A phenylalanine on one of the target's helices, with several isoleucines nearby, formed the hydrophobic center of the binding site. The target was a DUF86 domain-containing protein, or possibly one domain of it, from the unclassified Parcubacteria group, and the binder was an 87-residue minibinder. All structures and effects on binding were computed, so they are plausible estimates rather than measurements.

Target sequence: MPLDKESIQERIGKLSQIIKLLDQYKGESEEDFLVDFTINSAAQFNLIIGIEIIVDIGSHILNELYQVRPKEYQEVITALGEQEIISKEFAVENSDMPKFRNFVIHQYEDVDMKQVHAYLQKAPNVFRKFAEYFMDLLEKQA

Starting binder sequence: DEAEELVRAALEAFRRLVRLAARFISPDSTEEDDEEFFDAGREFQQRLRALADRNPEAARALIERFNEVLSAGMEELDEDFSASSDQ

Predicted complex (target, then binder):
């Protein structure tokens, strides 16, 4: 089945909207972030949503173009690097991105907002780079 | 009591946000779905801020319930991902 470029482009647009929210949230100092429940919960949630979008796009591309069907989120990032959709270096640097998502999901009572704040400082640029890789792929498929 | 009602309302708003997030991520989402997602996020933040201003102890109790709702919602997304991958 051919790759649905319009659907992927729309999802990249949604990722861009999430990135804009994250850029707003990352402006707080660590000290203020730790006690600002309204902001830190929104940041946590939107980081997870951004990761979900990236994995969904990546999984779709891997399935349609390479017939690779990862069963776990971390496998999606690794496979994107193996297929050179993203650079192998970038895949290695970010292979733990789904681990952040799983950490948050499976630790109901002990979410470490210092870790959330630390990742929030990197995530907009990381997510932006994923979006660029995906857009570059779509242009090659033209 | 009032604190419990405020917590319940904030949790209900968050459950709505999580449900709309699943649609927002879906390839079938509409522009209206996307607008509702961001509106739900703003509503949740407003309710959480109101609760924290009125009753900081109740806001702390909400943290545990927030994580439970978030975990349940993300588990549903995991199940959808796995089902899609098995095709």
């Amino acid at each position: 089945m051919p790759l649905d470029k319009e659907s992927i482009q729309e999802r990249i647009g949604k990722l861009s909207q999430i990135i804009k929210l994250l850029d707003q949230y990352k402006g707080e100092s660590e000290e203020d972030f730790l006690v600002d429940f309204t902001i830190n919960s929104a940041a946590q949630f939107n980081l997870i949503i951004g990761i979900e979008i990236i994995v969904d796009i990546g999984s779709h591309i891997l399935n349609e173009l390479y017939q690779v069907r990862p069963k776990e989120y971390q496998e999606v990032i690794t496979a994107l690097g193996e297929q050179e959709i993203i650079s192998k270096e970038f895949a290695v640097e970010n292979s733990d991105m789904p681990k952040f998502r799983n950490f948050v999901i499976h630790q109901y009572e002990d979410v470490d907002m210092k870790q959330v704040h630390a990742y929030l400082q990197k995530a907009p640029n990381v997510f932006r780079k994923f979006a660029e890789y995906f857009m570059d792929l779509l242009e090659k498929q033209a | 009591d009032e604190a419990e009602e405020l917590v319940r309302a904030a949790l209900e708003a968050f459950r709505r946000l999580v449900r709309l997030a699943a649609r927002f991520i879906s390839p079938d989402s509409t522009e209206e779905d996307d607008e509702e997602f961001f509106d739900a996020g703003r509503e949740f933040q407003q309710r959480l801020r109101a609760l924290a201003d009125r009753n900081p102890e109740a806001a702390r109790a909400l943290i545990e319930r927030f994580n439970e709702v978030l975990s349940a919602g993300m588990e549903e997304l995991d199940e959808d991902f796995s089902a899609s991958s098995d095709q």

In the starting model, binder Phe14, Leu17, Ala21, Phe37 and Leu70 surrounded that phenylalanine, target Phe45. The binder's first two helices also reached target Lys14, while its third ran from target Phe37 past Ile105 to Tyr73. All changes were made in the binder, and each variant was built on and compared with the best design so far.

## Variant 1: Q45V

Q45V reduced predicted binding and was not kept. In the binder's second helix, Gln45 had packed against target Thr38 and Ala42, whereas valine reached only Thr38. A nonpolar, β-branched side chain, which also favors helices less than glutamine does, may have been a poor match for this partly polar patch.

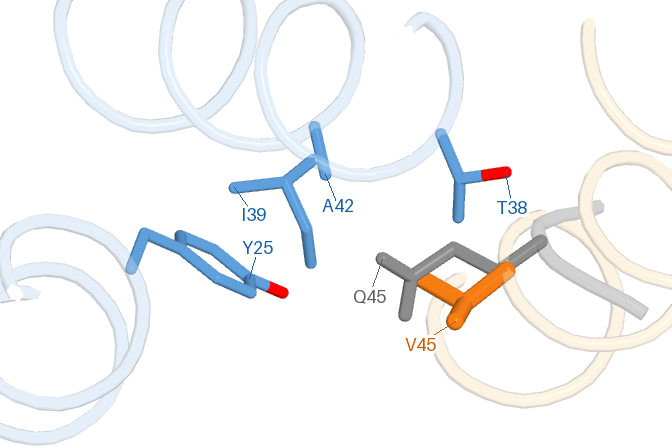
Q45V beside target Tyr25, Thr38 and Ala42, with the old side chain gray, the new one orange and target residues blue. Only one of the repeated predictions is pictured each time, with dashes for its possible hydrogen bonds; some don't hold up in repeat predictions, and the text doesn't count them.

## Variant 2: F44W+L48H

With F44W+L48H, predicted binding was improved, giving a new best design so far. Binder Phe44 had only grazed target Ser41, but the larger tryptophan lay against Ser41 and Ala42. One turn along, binder His48 preserved leucine's packing on target Phe37 and Thr38 and added a hydrogen bond to Thr38. Binder Gln45 also gained a hydrogen bond to target Tyr25. Either change could have supplied the benefit.

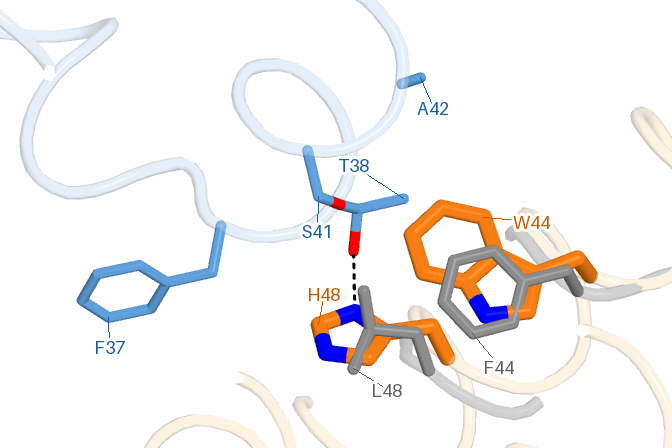
F44W+L48H with target Phe37, Thr38, Ser41 and Ala42.

## Variant 3: Q45N+L77H

Q45N+L77H left predicted binding essentially unchanged and was set aside. The shorter binder Asn45 retained target Thr38 but lost Tyr25 and Ala42, and neighboring binder Trp44 lost its packing. In the third helix, binder His77 replaced leucine's packing on target Glu52 with hydrogen bonds to Glu52 and Tyr73. Gains and losses may have balanced.

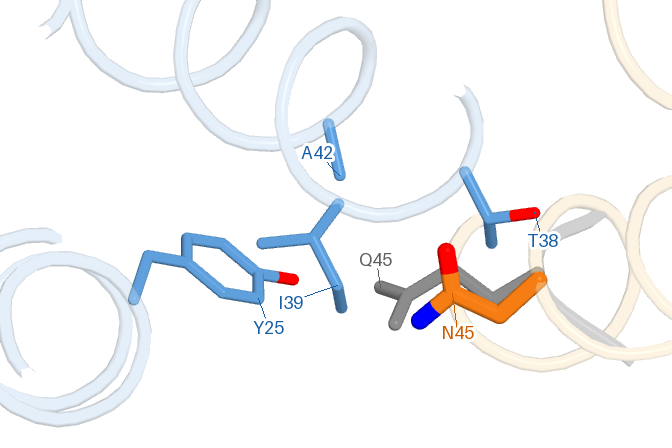
Q45N near target Tyr25, Thr38 and Ala42.

## Variant 4: S71E

S71E was expected to enhance affinity and was carried forward. Ser71, in the binder's third helix, had scarcely reached target Ile105 and Tyr108. Glutamate packed against target Ile105 and His106 and hydrogen-bonded to His106. A long side chain with a polar tip apparently suited this spot, outweighing the loss of the contact between binder Leu77 and target Glu52 and of a backbone hydrogen bond from binder Met74 to target Arg101.

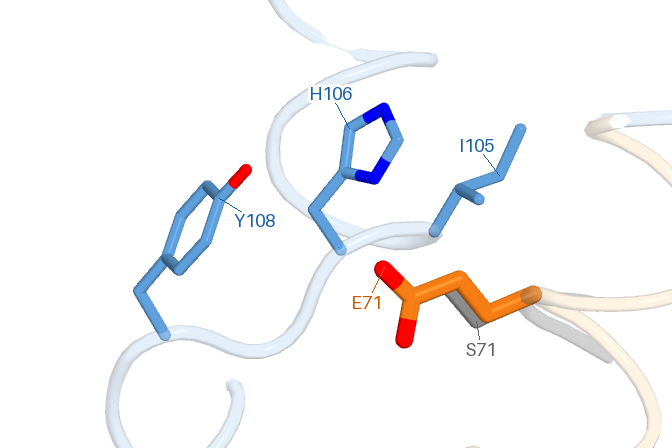
S71E with target Ile105, His106 and Tyr108.

## Variant 5: E71F+L77A

Predicted binding was reduced by E71F+L77A, and the pair was dropped. Binder Phe71 still lay against target Ile105 but gave up both packing and hydrogen bonding with His106. Binder Ala77 lost leucine's marginal contact with target Glu52 and Tyr73. The loss at His106 was a plausible cause, although packing also shifted elsewhere.

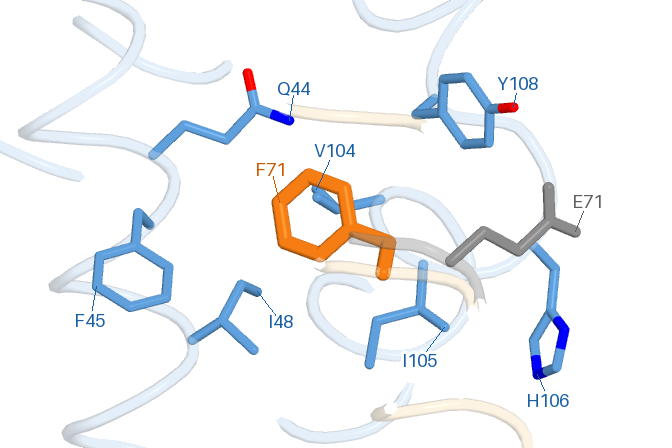
E71F near target Ile105, His106 and Tyr108.

## Variant 6: E71P

E71P sharply reduced predicted binding and was discarded. Proline only brushed target Ile105 and made no contact with His106, while binder Leu70 and Met74 both came away from target Ile48. Proline lacks the backbone NH needed for helical hydrogen bonding, so it probably distorted the third helix as well as removing a useful side chain.

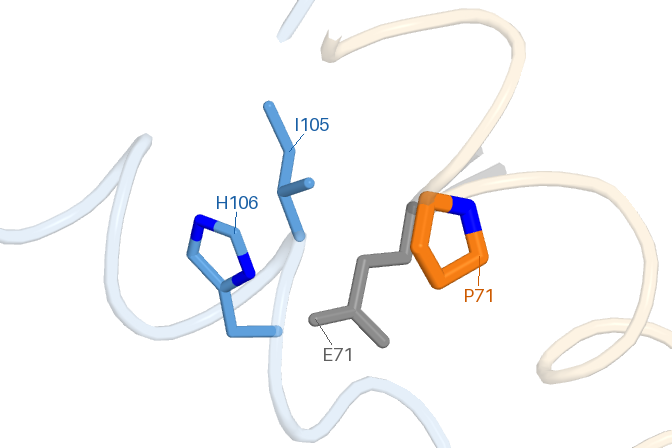
E71P beside target Ile105 and His106.

## Variant 7: P27V+F81W

P27V+F81W had no clear effect on predicted binding and was not retained. In the loop after the binder's first helix, Val27 packed on target Arg11, which proline had hardly touched. Binder Trp81 kept phenylalanine's contacts with target Val55, Glu72, Tyr73 and Val76, exchanging Lys71 for Ser59. The salt bridge from binder Asp86 to target Lys71 disappeared. The pocket seemed to accept a larger ring without net gain.

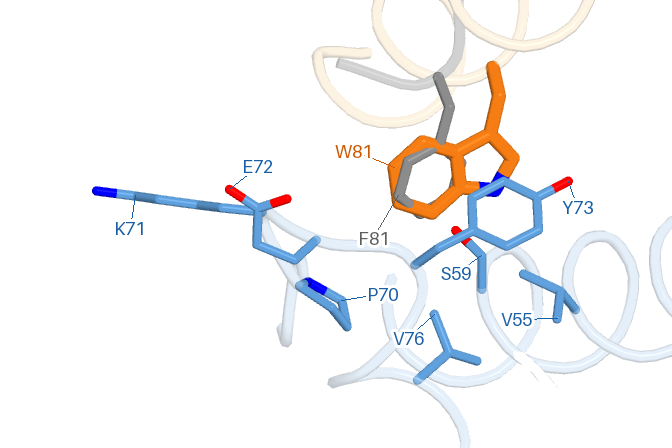
F81W among target Val55, Ser59, Lys71, Tyr73 and Val76.

## Variant 8: R60F+N67R

R60F+N67R improved predicted binding and became the best design so far. Binder Phe60 packed on target Phe37, as arginine had, possibly with a better match between aromatic rings. Binder Asn67 had hydrogen-bonded to target Gln44 and Gln107, whereas Arg67 only skimmed target Val111 and Met113. With hydrogen bonds lost and none gained, the contacts did not readily explain the improvement.

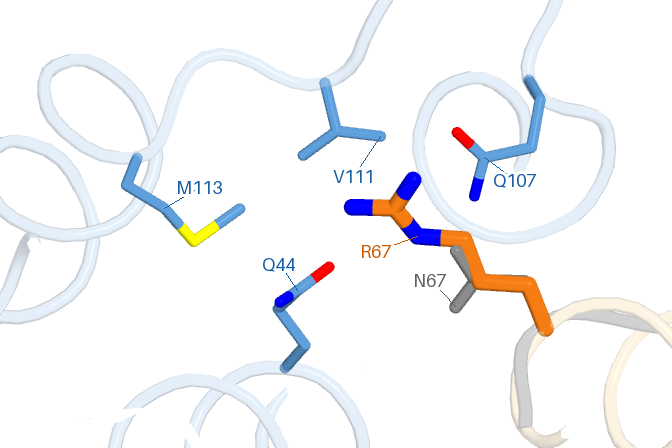
N67R with target Gln44, Gln107, Val111 and Met113.

## Variant 9: W44E+E71L

W44E+E71L was expected to reduce affinity and was not adopted. Binder Trp44 had covered target Ser41, Ala42 and Phe45, but glutamate made no stable contact. Binder Leu71 packed on target Ile105 and His106 just as Glu71 did, whose hydrogen bond was by then absent from the model. A charge near the hydrophobic center, or the loss of polarity at position 71, may have been responsible.

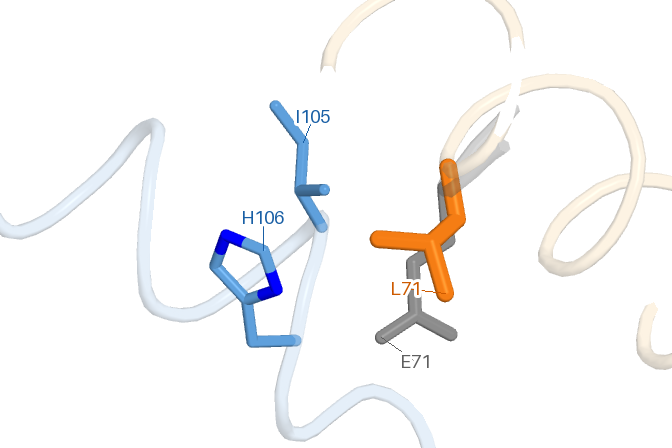
E71L beside target Ile105 and His106.

## Variant 10: V18E+I25L

After V18E+I25L, predicted binding was reduced, so neither change was kept. In the binder's first helix, Glu18 lost valine's light contact with target Phe45. Binder Leu25 moved from target Glu52 to Ile49 and formed a backbone hydrogen bond with Arg11. Binder Phe14 also left target Phe45, and binder Phe37 left target Ile49, suggesting that the central packing had been disturbed.

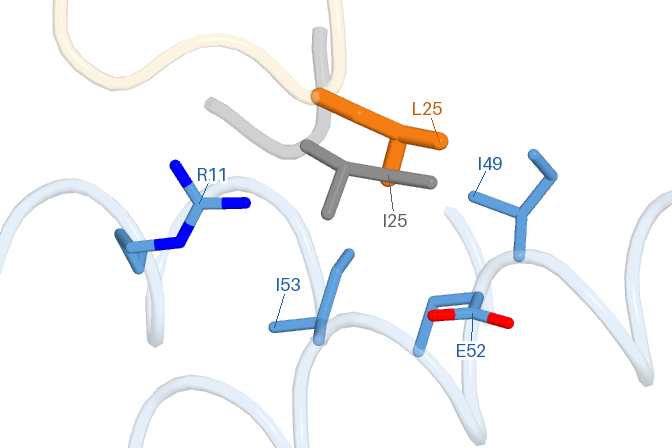
I25L with target Arg11, Ile49 and Glu52.

## Variant 11: E71M+F81N

E71M+F81N lowered predicted binding and was set aside. Binder Met71 maintained the packing on target Ile105 and His106. Binder Phe81 had nestled against target Pro70, Lys71, Glu72, Tyr73 and Val76, whereas the small, polar asparagine made only glancing contact with Glu52 and Tyr73. The emptied pocket was the likelier cause, though methionine may have contributed.

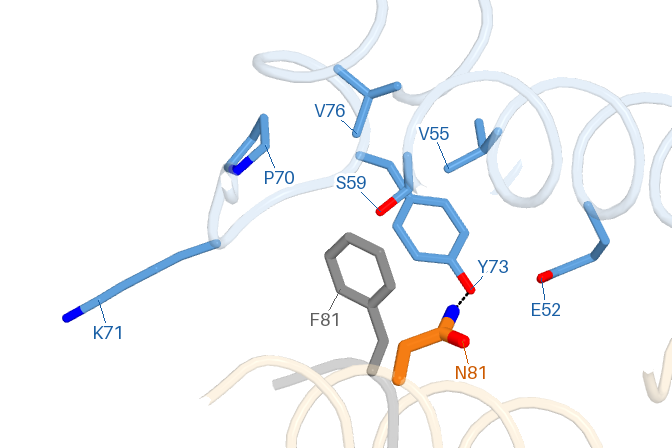
F81N near target Glu52, Pro70, Lys71, Tyr73 and Val76.

## Variant 12: F24H+L77Y

Predicted binding was greatly reduced with F24H+L77Y, which was discarded. Binder His24 kept phenylalanine's backbone hydrogen bond and packing with target Lys14 but lost Ile18 and Ile49. Binder Tyr77 packed on target Glu52, which leucine had only grazed. A polar ring beside the isoleucines may have been unfavorable, but the contacts alone did not account for so large a drop.

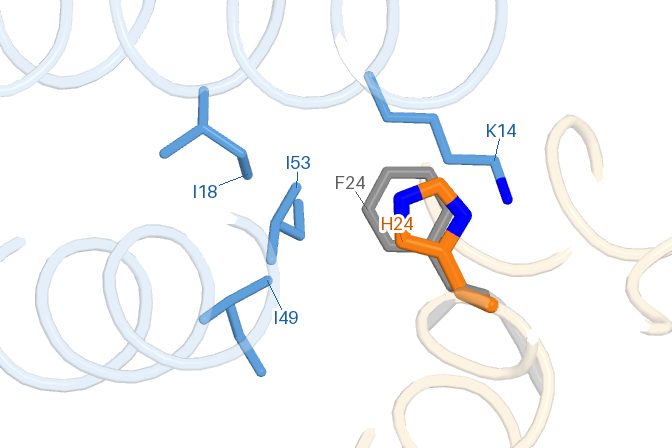
F24H with target Lys14, Ile18 and Ile49.

## Variant 13: E71R

Predicted binding was unchanged by E71R, and glutamate stayed in place. Arginine retained the packing on target Ile105 and His106, and also packed against and hydrogen-bonded to Tyr108. Because reversing the charge was tolerated, length and a polar end probably mattered more at binder position 71 than the sign of the charge.

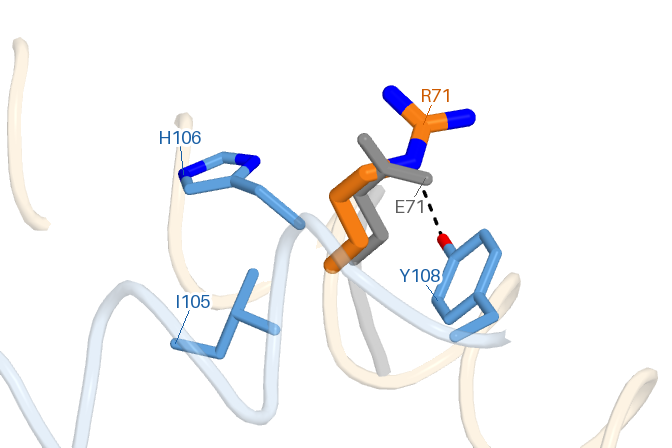
E71R with target Ile105, His106 and Tyr108.

## Variant 14: F24M+W44Q

F24M+W44Q made little difference to predicted binding and was not carried forward. Binder Met24 held on to target Lys14 but, like histidine, lost Ile18 and Ile49. Binder Gln44 made none of tryptophan's contacts with target Ser41, Ala42 and Phe45, while binder Arg49 gained packing on target Thr38. Neither ring appeared indispensable, so the earlier losses with His24 and Glu44 may have reflected their particular chemistry or the accompanying changes.

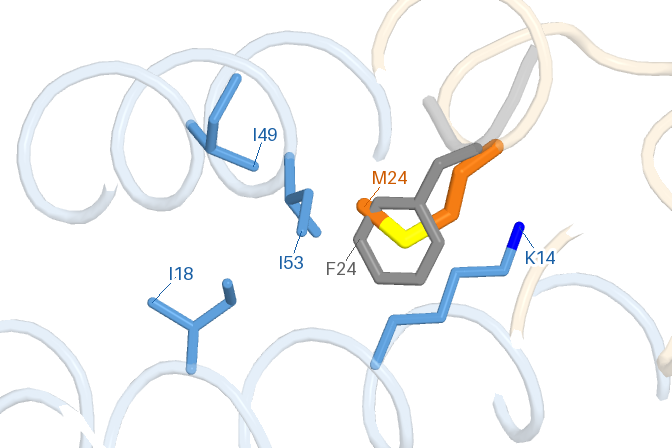
F24M with target Lys14, Ile18 and Ile49.

## Variant 15: I63Q+L77W

I63Q+L77W was expected to enhance affinity, and both changes entered the best design so far. Binder Gln63 kept isoleucine's packing on target Phe37 and added hydrogen bonds to the Phe37 backbone, Asn40 and Ser41, as an amide that both donates and accepts can do. Binder Trp77 lay across target Ile49 and Glu52, where leucine had made little contact. Binder Arg49 also gained packing and a backbone hydrogen bond with target Thr38. The benefit could not be assigned to one change.

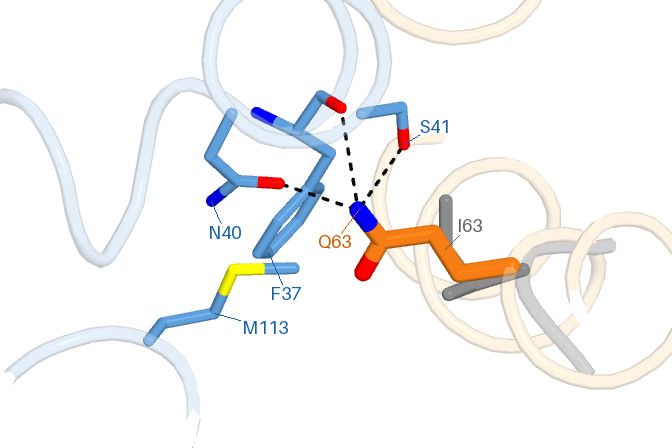
I63Q with target Phe37, Asn40 and Ser41.

## Variant 16: F38E+F66S

F38E+F66S reduced predicted binding and was dropped. Phe38, in the binder's second helix, had covered target Gln17, Ile18 and Leu21, but glutamate only brushed Gln17. Binder Ser66 lost phenylalanine's faint contact with target Ser41, and binder Phe24 and Phe37 each lost packing on target isoleucines. Placing a charge on a largely nonpolar patch was probably costly, and removing Phe66 may also have loosened the binder's core.

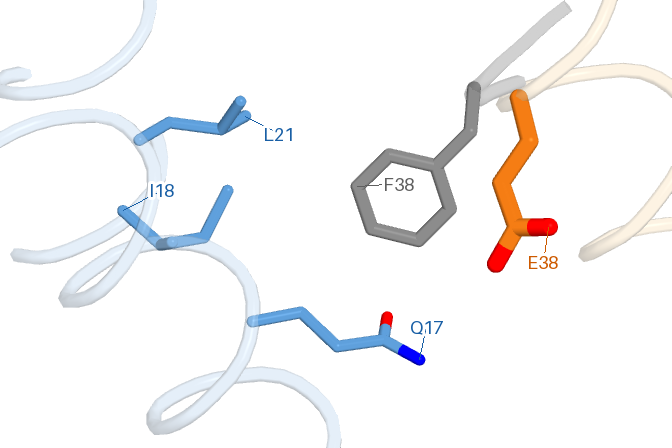
F38E beside target Gln17, Ile18 and Leu21.

## Variant 17: F60V+Q63Y

With F60V+Q63Y, predicted binding was reduced, and the pair was not kept. Binder Val60 still packed on target Phe37, though with a smaller side chain. Binder Tyr63 left target Phe37, Asn40 and Ser41, instead hydrogen-bonding to Gln44 and Gln107 and packing on these and Met113. The new contacts apparently did not compensate for those lost.

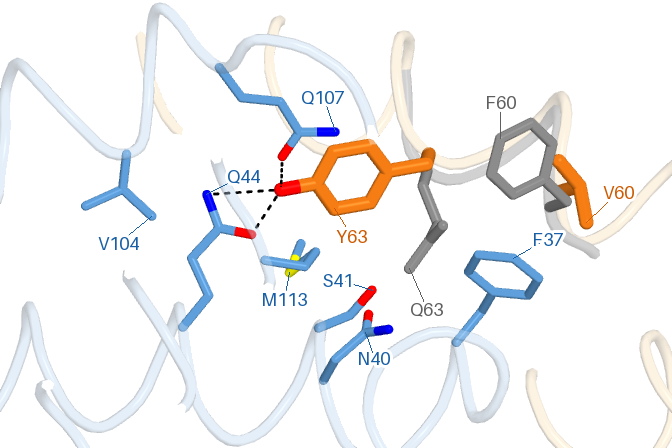
F60V+Q63Y with target Phe37, Asn40, Ser41, Gln44, Gln107 and Met113.

## Variant 18: V7A+D78S

V7A+D78S left predicted binding about the same and was not adopted. Binder position 7 had no stable contact with the target in either form. Binder Ser78 gave up aspartate's salt bridge to target Arg101, but also removed a negative charge close to target Glu52. The lost attraction and relieved repulsion may have canceled.

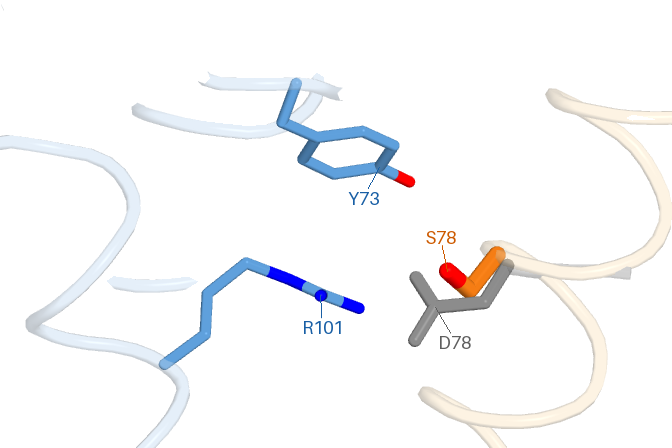
D78S near target Tyr73 and Arg101.

## Variant 19: Q63Y

Q63Y alone was expected to reduce affinity, so glutamine was retained. Tyrosine only skimmed target Asn40, Ser41 and Met113 and reproduced none of glutamine's hydrogen bonds. Binder Trp44 also lost target Phe45, and binder Arg49 lost its backbone hydrogen bond to target Thr38. This single change supported the inference that a slender amide fitted here better than a bulky ring.

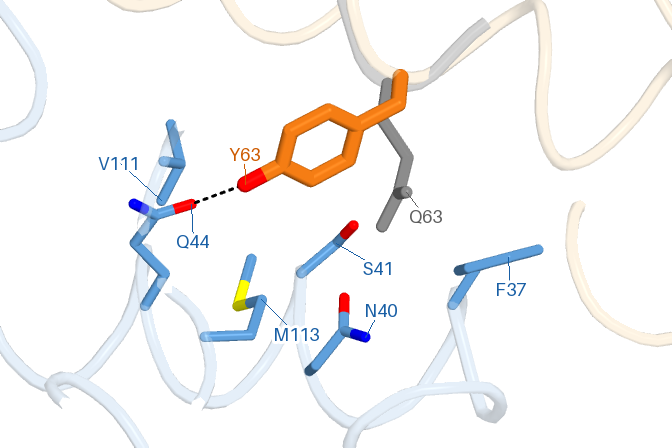
Q63Y with target Phe37, Asn40, Ser41 and Met113.

## Final design

The best design overall was variant 15, which carried F44W+L48H+R60F+I63Q+N67R+S71E+L77W. Its predicted binding was greatly improved over the start, and its interface was modelled with confidence.

Final binder sequence: DEAEELVRAALEAFRRLVRLAARFISPDSTEEDDEEFFDAGREWQQRHRALADRNPEAAFALQERFREVLEAGMEEWDEDFSASSDQ

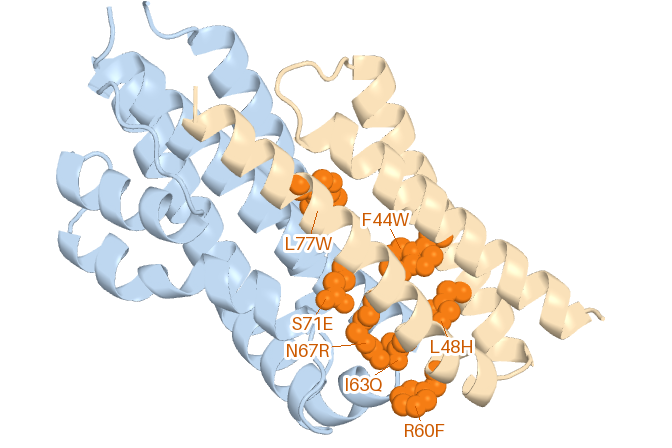
The final complex, with the target pale blue, the binder pale orange and side chains that differ from the start as orange spheres.

## What the predictions favored

The predictions favored a nonpolar center, with binder Phe14, Leu17, Phe37, Leu70 and Met74 covering target Phe45, Ile48 and Ile49. Large rings suited the flanks: binder Phe38 on target Ile18 and Leu21, and phenylalanine or tryptophan at binder position 81 against target Tyr73 and Val76. Binder position 24 accepted phenylalanine or methionine. Binder Trp44, Phe60 and Trp77 arrived in favorable pairs, so their individual worth remained uncertain.

Around this center, the predictions favored side chains able both to pack and to hydrogen-bond. These were binder Gln63 at target Phe37, Asn40 and Ser41, binder Gln45 and His48 around target Thr38, and glutamate or arginine at binder position 71 beside target Ile105 and His106.

The clearest changes to avoid were proline at binder position 71, tyrosine at 63 and valine at 45, each unfavorable alone. Evidence from pairs also argued against glutamate at binder positions 18, 38 and 44, asparagine at 81, nonpolar side chains at 71 and, most strongly, His24 combined with Tyr77.